# Mutating an antibody Fv against a leucine-rich repeat protein

The target is a leucine-rich repeat domain-containing protein from Bacteroidota.

Target sequence, possibly a single domain: LTSVTIPNSVTTIGDEAFADCSGLTSVTIPNSVTTIGDGSFADCSGLTSVTIPNSVTTIGDGSFAECSGLTSVTIPNSVTTIGD

Starting Fv, numbered sequentially along each of VH and VL: VH: EVQLVESGGGLVQPGGSLRLSCAASGFDFDDFNMNWVRQAPGKGLEWVGEINAKAQGGTTHYAESVKGRFTISRDDSKNSLYLQMNSLKTEDTAVYYCARTVRQIDIKGGAFVILDPWGQGTTVTVSS VL: DIVMTQTPLSLSVTPGQPASISCKSSQSLPKGRGFSFLNWVLQKPGQSPQRLIYEISNRDSGVPDRFSGSGSGTDFTLKISRVEAEDVGVYYCMQLLSPVTFGQGTKLEIK

Predicted structure:
């Protein structure tokens, strides 16, 4: 509830996979992930930091929307595609 | 805490050489493009050059005023950025800053590029 | 290289009065592919440059709402609606397409 470790076999964090997880304060995104889906962490109001690994090439629309504990999310140079 | 600290500045004669260092802490240094920016006394900011992250080939780009004389390198195992300055001229007298290129998404969804953080600078004086 | 031209290069402003700084680029700055490259920084006396405005118009954390940025294409503006003593320093626009270039700077002083 307060933290999530995503398995190293995951390549895609699905759309809205952790949407509205207001109790989530930390998440570890493994280097296997290449795609972070639309709204995947939307409304995670307890999330205060996140590190996006340099394996990620695609970040969907609103992936961190309304994460009121964040100002912005640093994206690695590997990201070539951001939703709109 | 995300931090950059420059060192290695000093007094050198025209034609001399000097090597500057920038020590990074508080972030995964190997993921980011890095820059050198300088400011001559009483003058504005001038970009010196950049080095890309390893994933983007580790390539360098330089301002025309320093090409062939300055070399930017990085050692990701030491979280360090370097500027080798050769054939120094009096015009190279400046405070030298390192700065990190950061790409971000704000919580409203906009994407942007910034230089953050900046170091506090190290002073190079080229004088006969 | 993209040349960034600031006007004026110096401002002397009575406290409480507005100030406006223009920045013009020699080529249109793209907003395409989802990224914005136009920034404003402030260098207060004796300090390193610090971020003021990113993405043309977004204020950095802690920047008062009397600061506003606007513009598109080749024409960008920074406005201070009511200048205060703490606003003194040199204001630079910059663009972050490689090679990075800065405007000449605008020195703001209190009259």
């Amino acid at each position: 509830l307060t933290s999530v470790t995503i398995p190293n076999s995951v390549t895609t964090i699905g759309d809205e996979a952790f949407a509205d997880c207001s109790g989530l304060t930390s998440v570890t995104i493994p280097n296997s992930v290449t795609t972070i889906g639309d709204g995947s962490f939307a409304d995670c109001s307890g999330l205060t930091s996140v590190t996006i690994p340099n394996s990620v090439t695609t970040i969907g629309d609103g992936s961190f929307a309304e994460c009121s504990g964040l100002t912005s999310v640093t994206i690695p140079n590997s990201v070539t595609t951001i939703g709109d | 805490e995300v931090q950059l600290v420059e060192s290695g500045g000093g007094l050198v004669q025209p034609g001399g050489s000097l090597r500057l260092s920038c020590a990074a802490s508080g972030f995964d240094f190997d993921d980011f493009n890095m820059n050198w920016v300088r400011q001559a006394p009483g003058k504005g900011l001038e970009w010196v050059g950049e080095i890309n992250a390893k994933a983007q080939g580790g390539t360098t780009h330089y301002a025309e005023s320093v090409k062939g004389r300055f070399t930017i390198s990085r050692d990701d195992s030491k979280n360090s950025l370097y500027l080798q300055m050769n054939s120094l001229k009096t015009e190279d007298t400046a405070v030298y800053y390192c700065a990190r290129t950061v790409r971000q998404i704000d919580i409203k969804g906009g994407a942007f590029v910034i230089l953050d953080p900046w170091g506090q600078g190290t002073t190079v004086t080229v004088s006969s | 290289d993209i040349v960034m031209t600031q006007t004026p290069l110096s401002l002397s402003v009575t406290p409480g009065q507005p100030a406006s700084i223009s920045c013009k680029s020699s080529q249109s700055l793209p907003k395409g592919r989802g990224f914005s490259f136009l920034n404003w920084v402030l260098q207060k006396p004796g300090q390193s440059p610090q971020r003021l405005i990113y993405e043309i118009s977004n204020r950095d954390s802690g920047v008062p709402d009397r600061f506003s940025g606007s513009g598109s294409g080749t024409d960008f503006t920074l406005k201070i609606s009511r200048v205060e003593a703490e606003d003194v320093g040199v204001y630079y626009c910059m663009q972050l397409l490689s090679p990075v270039t800065f405007g000449q700077g605008t020195k703001l002083e209190i009259k």

All structures and binding outcomes here are computed, and none has been tested experimentally.

## Step 1: VH p.Ile107Tyr + VH p.Phe112Tyr

What do two tyrosines in CDR-H3 do?

Result: Predicted binding is about the same, so the start remains the running best. VH Tyr107 trades isoleucine's packing against target Leu70 for a backbone hydrogen bond with target Glu66. VH residue 112 only grazes target Ser72 with either ring.

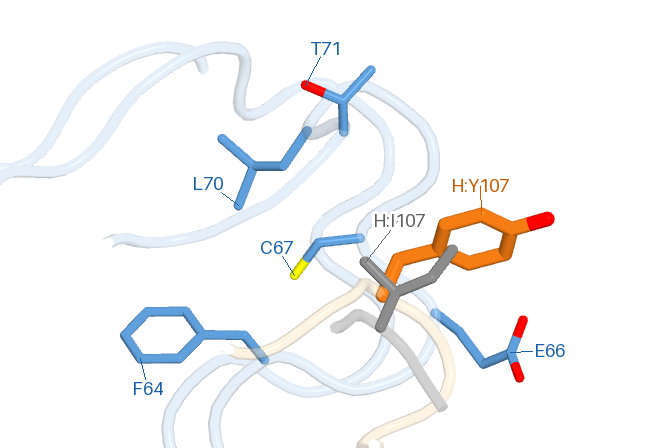
VH p.Ile107Tyr near target Glu66 and Leu70, with the old side chain gray, the new one orange and target residues blue. In every panel, a dashed line is a polar contact in that particular model; the text goes by what most predictions agree on, which may be fewer bonds.

## Step 2: VH p.Ala55Ser + VH p.Gln104Glu + VL p.Leu97Arg

How do a serine and two new charges fare?

Result: The variant is less likely to bind, by the model, and is dropped. It has no reliable placement on the target. VH Gln104 hydrogen-bonds to target Ser72 and Thr74, so losing its amide donor may matter, though the other mutations, at positions without steady contacts, could contribute.

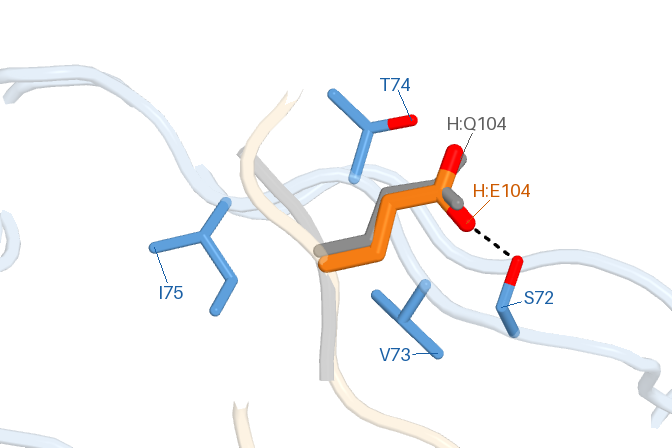
VH p.Gln104Glu beside target Ser72, Val73 and Thr74.

## Step 3: VH p.Ala111Trp

What happens when a CDR-H3 alanine becomes tryptophan?

Result: The model makes binding less likely, and alanine stays. VH Ala111 just brushes target Ile82. A bulky indole may not fit there, but the variant's structure is too uncertain to tell.

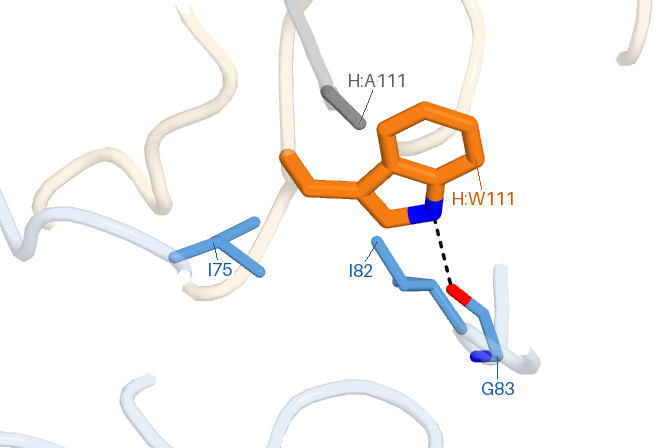
VH p.Ala111Trp near target Ile75 and Ile82.

## Step 4: VH p.Ala53Lys + VL p.Phe35Tyr

What follows from a CDR-H2 lysine and a CDR-L1 tyrosine?

Result: This Fv is predicted to bind more weakly and is set aside. No dependable complex emerges. In the running best, VL Phe35 rests against target Ile75 and Ile82, a nonpolar patch that may disfavor a hydroxyl. Alternatively, VH Lys53 could crowd target Asn77, which alanine scarcely reaches.

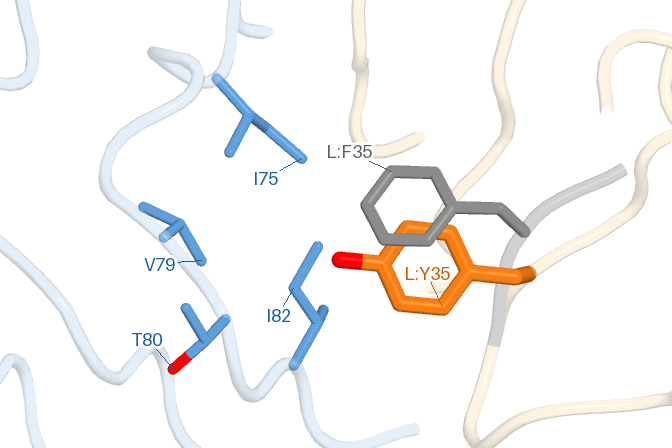
VL p.Phe35Tyr beside target Ile75 and Ile82.

## Step 5: VH p.Ile107Thr + VH p.Gly110Asn + VL p.Arg33Glu

How do two polar CDR-H3 residues and a CDR-L1 charge reversal fare?

Result: The design is predicted to bind more tightly and becomes the running best. VH Thr107 keeps the packing against target Leu70, adds target Cys67 and forms a backbone hydrogen bond with target Glu66, while VH Ile105 loses target Ile59. The smaller threonine may let the loop settle closer. Neither other position makes steady contact, but their contributions cannot be separated from threonine's.

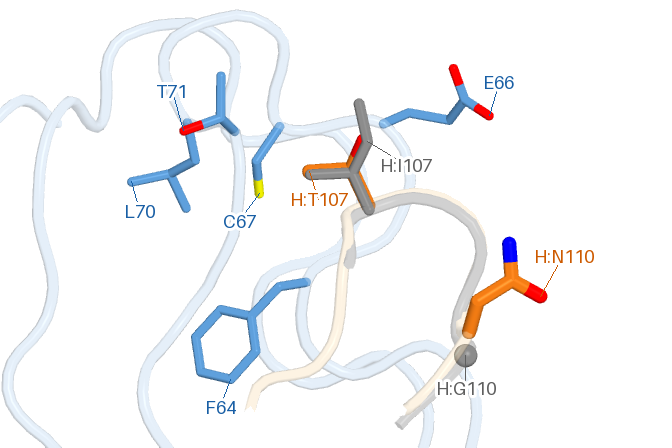
VH p.Ile107Thr + VH p.Gly110Asn with target Glu66, Cys67 and Leu70.

## Step 6: VL p.Phe37Val + VL p.Pro99His

What comes of shrinking a CDR-L1 residue and replacing a CDR-L3 proline?

Result: Tighter binding is predicted, and both mutations join the running best. Neither position steadily touches the target before or after, so the contacts do not explain the gain.

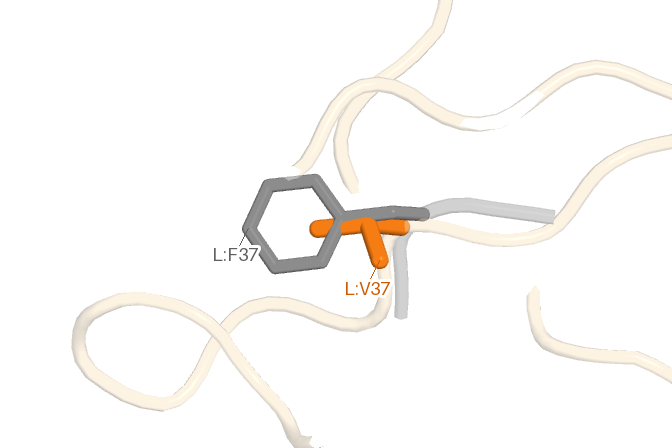
VL p.Phe37Val, with no target residue close enough to draw.

## Step 7: VH p.Asp28Thr + VH p.Thr101Arg + VL p.Glu33Asp

What if VH becomes more positive and a VL acid shortens?

Result: Modeled binding is essentially unchanged, and the running best stands. VH Thr28 gives up only aspartate's glancing touch on target Asn54, and the other positions still lack steady contacts.

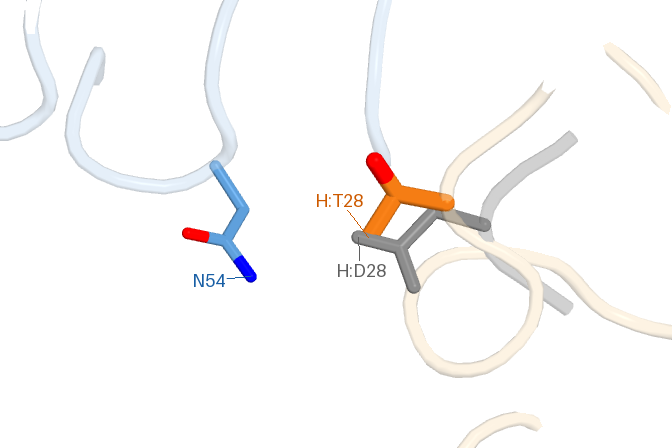
VH p.Asp28Thr near target Asn54.

## Step 8: VH p.Ala55Asp

What does an aspartate in CDR-H2 do?

Result: This variant is predicted to bind more tightly and takes over as the running best. Where alanine has no steady contact, VH Asp55 hydrogen-bonds to target Asn77, whose amide is a natural partner for a carboxylate. That apparently outweighs the loss of VH Arg103's packing against target Ile75 and VH Gln104's hydrogen bond to target Thr74.

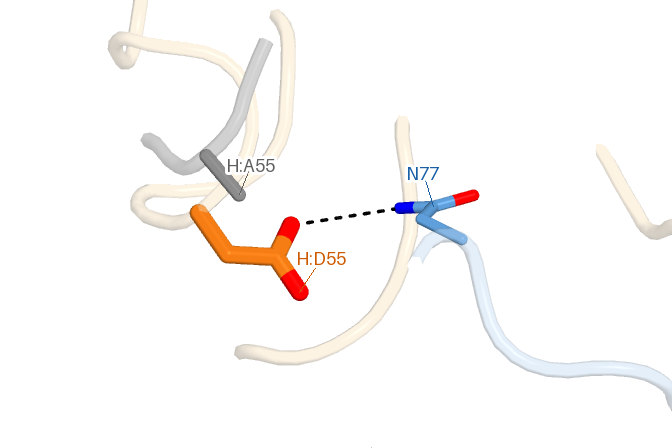
VH p.Ala55Asp beside target Asn77.

## Step 9: VH p.Asn33Glu + VH p.Ile105Phe

How do a CDR-H1 acid and a CDR-H3 aromatic ring fare?

Result: Much weaker binding is predicted, so neither is kept. VH Phe105 retains isoleucine's contacts and adds packing against target Ile52, Ile59 and Val73. However, VH Val102 loses target Thr74, VH Thr107 loses target Cys67, and VH Gln104 no longer hydrogen-bonds to target Ser72. The ring may displace its own loop, although VH Glu33, which loses asparagine's light touch on target Asn77, could share the blame.

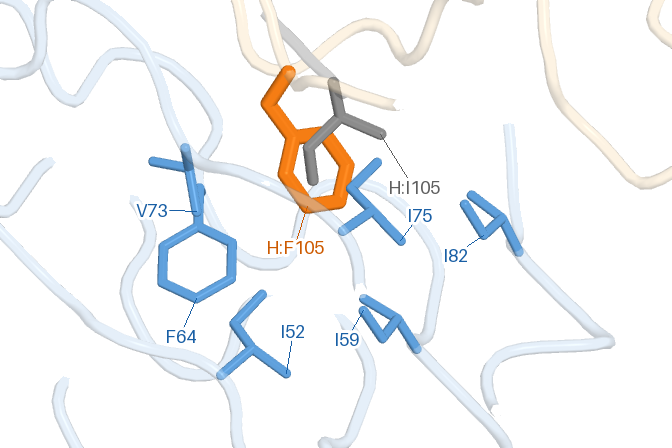
VH p.Ile105Phe among target Ile52, Ile59, Phe64 and Ile75.

## Step 10: VH p.Asp55Ala + VH p.Ile114Ser + VL p.Val100Pro

What if alanine returns to CDR-H2 while CDR-H3 and CDR-L3 also change?

Result: By the model, this Fv is far less likely to bind, and it is discarded. Its position on the target is unresolved. Alanine cannot reproduce VH Asp55's hydrogen bond to target Asn77. The other sites lack steady contacts in the running best but might support loop shape.

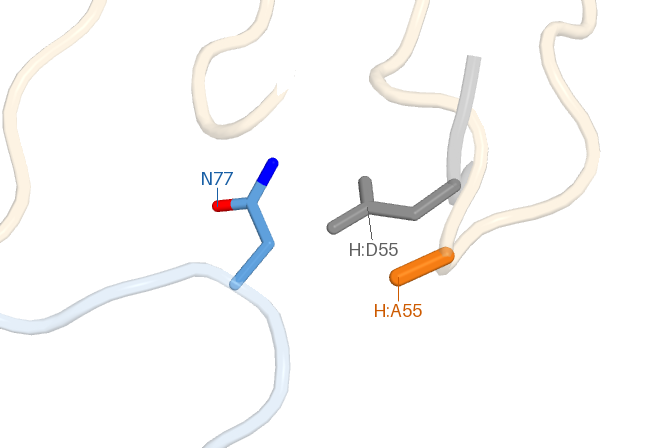
VH p.Asp55Ala beside target Asn77.

## Step 11: VH p.Asp106Asn + VH p.Thr107Val

What do two CDR-H3 mutations that nearly preserve shape do?

Result: The design is predicted to bind more weakly and is not carried forward. VH Asn106 skims target Thr71 and Ser72 as aspartate does, and VH Val107 keeps threonine's contacts, but VH Val102 loses target Thr74. The missing charge or hydroxyl may help hold the loop in place.

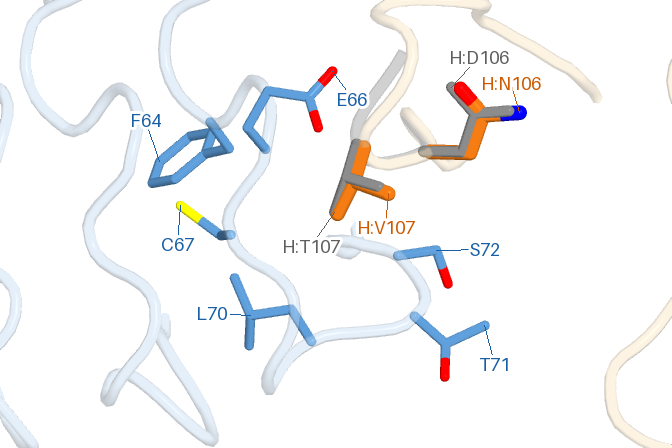
VH p.Asp106Asn + VH p.Thr107Val near target Cys67, Leu70 and Ser72.

## Step 12: VH p.Ile105Arg

How does arginine fare in place of a CDR-H3 isoleucine?

Result: Predicted binding is far weaker, so isoleucine stays. VH Arg105 keeps the backbone bond to target Val73 and hydrogen-bonds to the backbone of target Gly83 and Asp84, but leaves target Phe64. Hydrogen bonds from VH Asp55 to target Asn77 and from VH Thr107 to target Glu66 also disappear. The charge probably suits this hydrophobic site poorly.

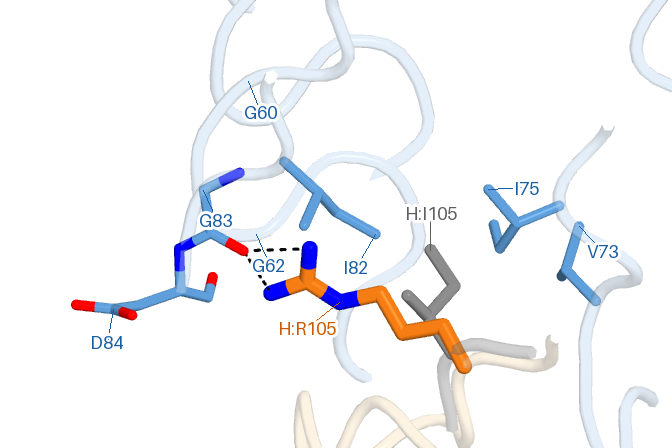
VH p.Ile105Arg with target Ile75, Ile82, Gly83 and Asp84.

## Step 13: VH p.Phe32Ala

What follows from removing a CDR-H1 ring?

Result: The Fv is expected to bind more weakly, and phenylalanine is retained. Alanine loses the packing against target Thr74, and VH Asp55 loses its hydrogen bond to target Asn77, suggesting that the ring also steadies nearby contacts.

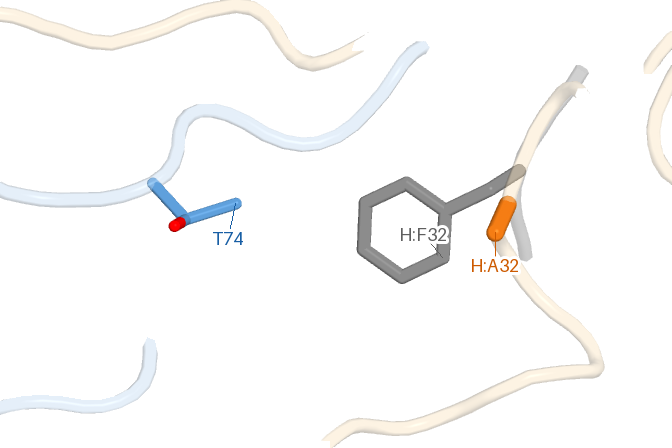
VH p.Phe32Ala beside target Thr74.

## Step 14: VH p.Ile114Ser + VL p.Glu33Asp

What do a CDR-H3 serine and a shorter CDR-L1 acid do together?

Result: They make predicted binding much weaker, leaving the running best in place. VL Asp33 loses glutamate's faint contact with target Val79 and Thr80. VH residue 114 has no steady contact either way, yet VH Val102 and Thr107 lose target Thr74 and Cys67, respectively. Since step 7 tolerates VL Asp33 in another combination, lost loop support from VH Ile114 is the likelier, though unproven, cause.

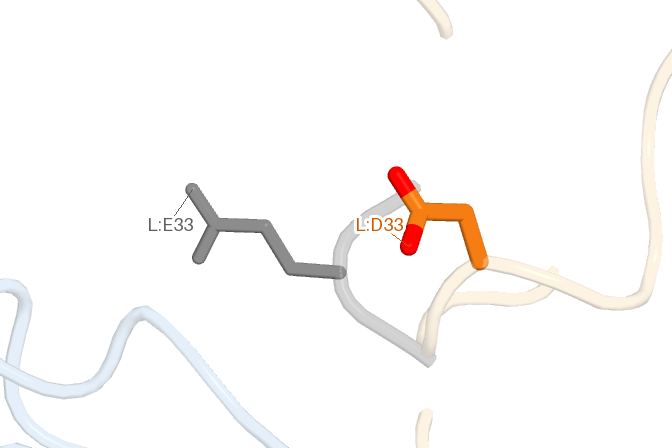
VL p.Glu33Asp, with the old binder laid onto the new pose and no target residue near enough to draw.

## Step 15: VH p.Arg103Tyr + VH p.Gln104Thr

What if two long, polar CDR-H3 neighbors are replaced?

Result: Binding becomes far less likely, by the model, and the pair is rejected. No convincing complex forms. Tyrosine probably cannot match VH Arg103's hydrogen bonds to the backbone of target Pro76, Asn77 and Val79, and threonine may be too short to copy VH Gln104's bond to target Ser72.

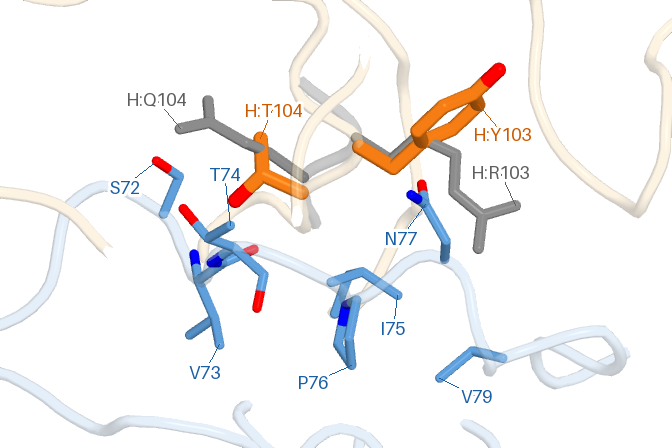
VH p.Arg103Tyr + VH p.Gln104Thr laid onto the earlier design's pose, beside target Ser72 through Asn77 and Val79.

## Step 16: VH p.Val102Tyr + VH p.Thr107Asp + VL p.Gly34Arg

How do a ring and an acid in CDR-H3 fare alongside a CDR-L1 arginine?

Result: The model finds this variant far less likely to bind, and it is not kept. Its placement is uncertain. Tyrosine may crowd target Thr74, where VH Val102 sits, while VH Asp107 would put charge near target Leu70 and acidic Glu66. VL Gly34 has no steady contact, but its flexibility could matter.

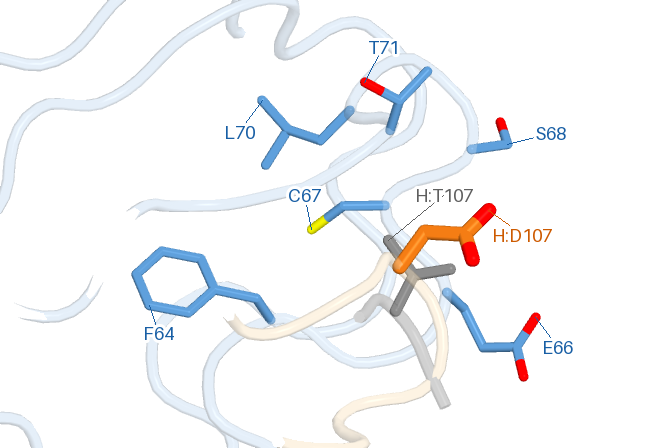
VH p.Thr107Asp near target Glu66, Cys67 and Leu70.

## The final design

The overall best comes from step 8 and carries VH p.Ala55Asp + VH p.Ile107Thr + VH p.Gly110Asn + VL p.Arg33Glu + VL p.Phe37Val + VL p.Pro99His. It is predicted to bind far more tightly than the start, with moderate confidence in its modeled interface.

Final sequence: VH: EVQLVESGGGLVQPGGSLRLSCAASGFDFDDFNMNWVRQAPGKGLEWVGEINAKDQGGTTHYAESVKGRFTISRDDSKNSLYLQMNSLKTEDTAVYYCARTVRQIDTKGNAFVILDPWGQGTTVTVSS VL: DIVMTQTPLSLSVTPGQPASISCKSSQSLPKGEGFSVLNWVLQKPGQSPQRLIYEISNRDSGVPDRFSGSGSGTDFTLKISRVEAEDVGVYYCMQLLSHVTFGQGTKLEIK

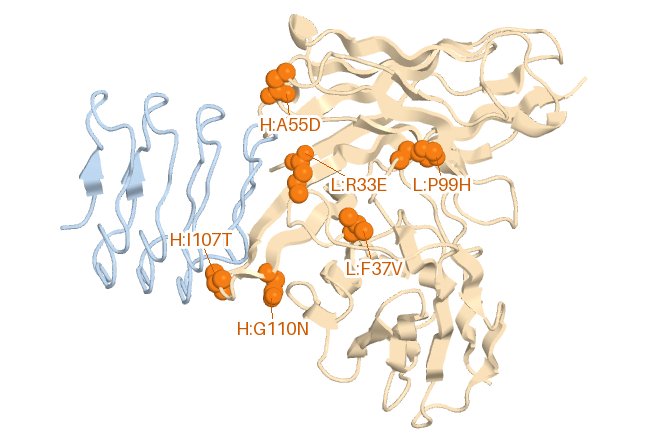
The final complex, with the target pale blue, the binder pale orange and side chains that differ from the start as orange spheres.

## What this target wants

The predictions favor a CDR-H3 whose backbone pairs with the target's, joining VH residues 103, 105 and 107 to target Ile75, Val73 and Glu66. Along it, they favor hydrogen-bond donors at VH Arg103 and Gln104, an aliphatic side chain at VH Ile105, and a small, neutral one at VH Thr107.

Around that loop, VH Phe32 and Val102 cover target Thr74, VL Phe35 lies against target Ile75 and Ile82, and VH Asp55 offers a short acceptor to target Asn77, the only gain traced to a single mutation.

The predictions disfavor arginine at VH 105, tryptophan at VH 111 and removal of the VH Phe32 ring. Combined mutations also caution against enlarging VH Ile105 or replacing VH Arg103, Gln104 or Ile114. Added contacts appear to help only when the rest of the loop stays seated.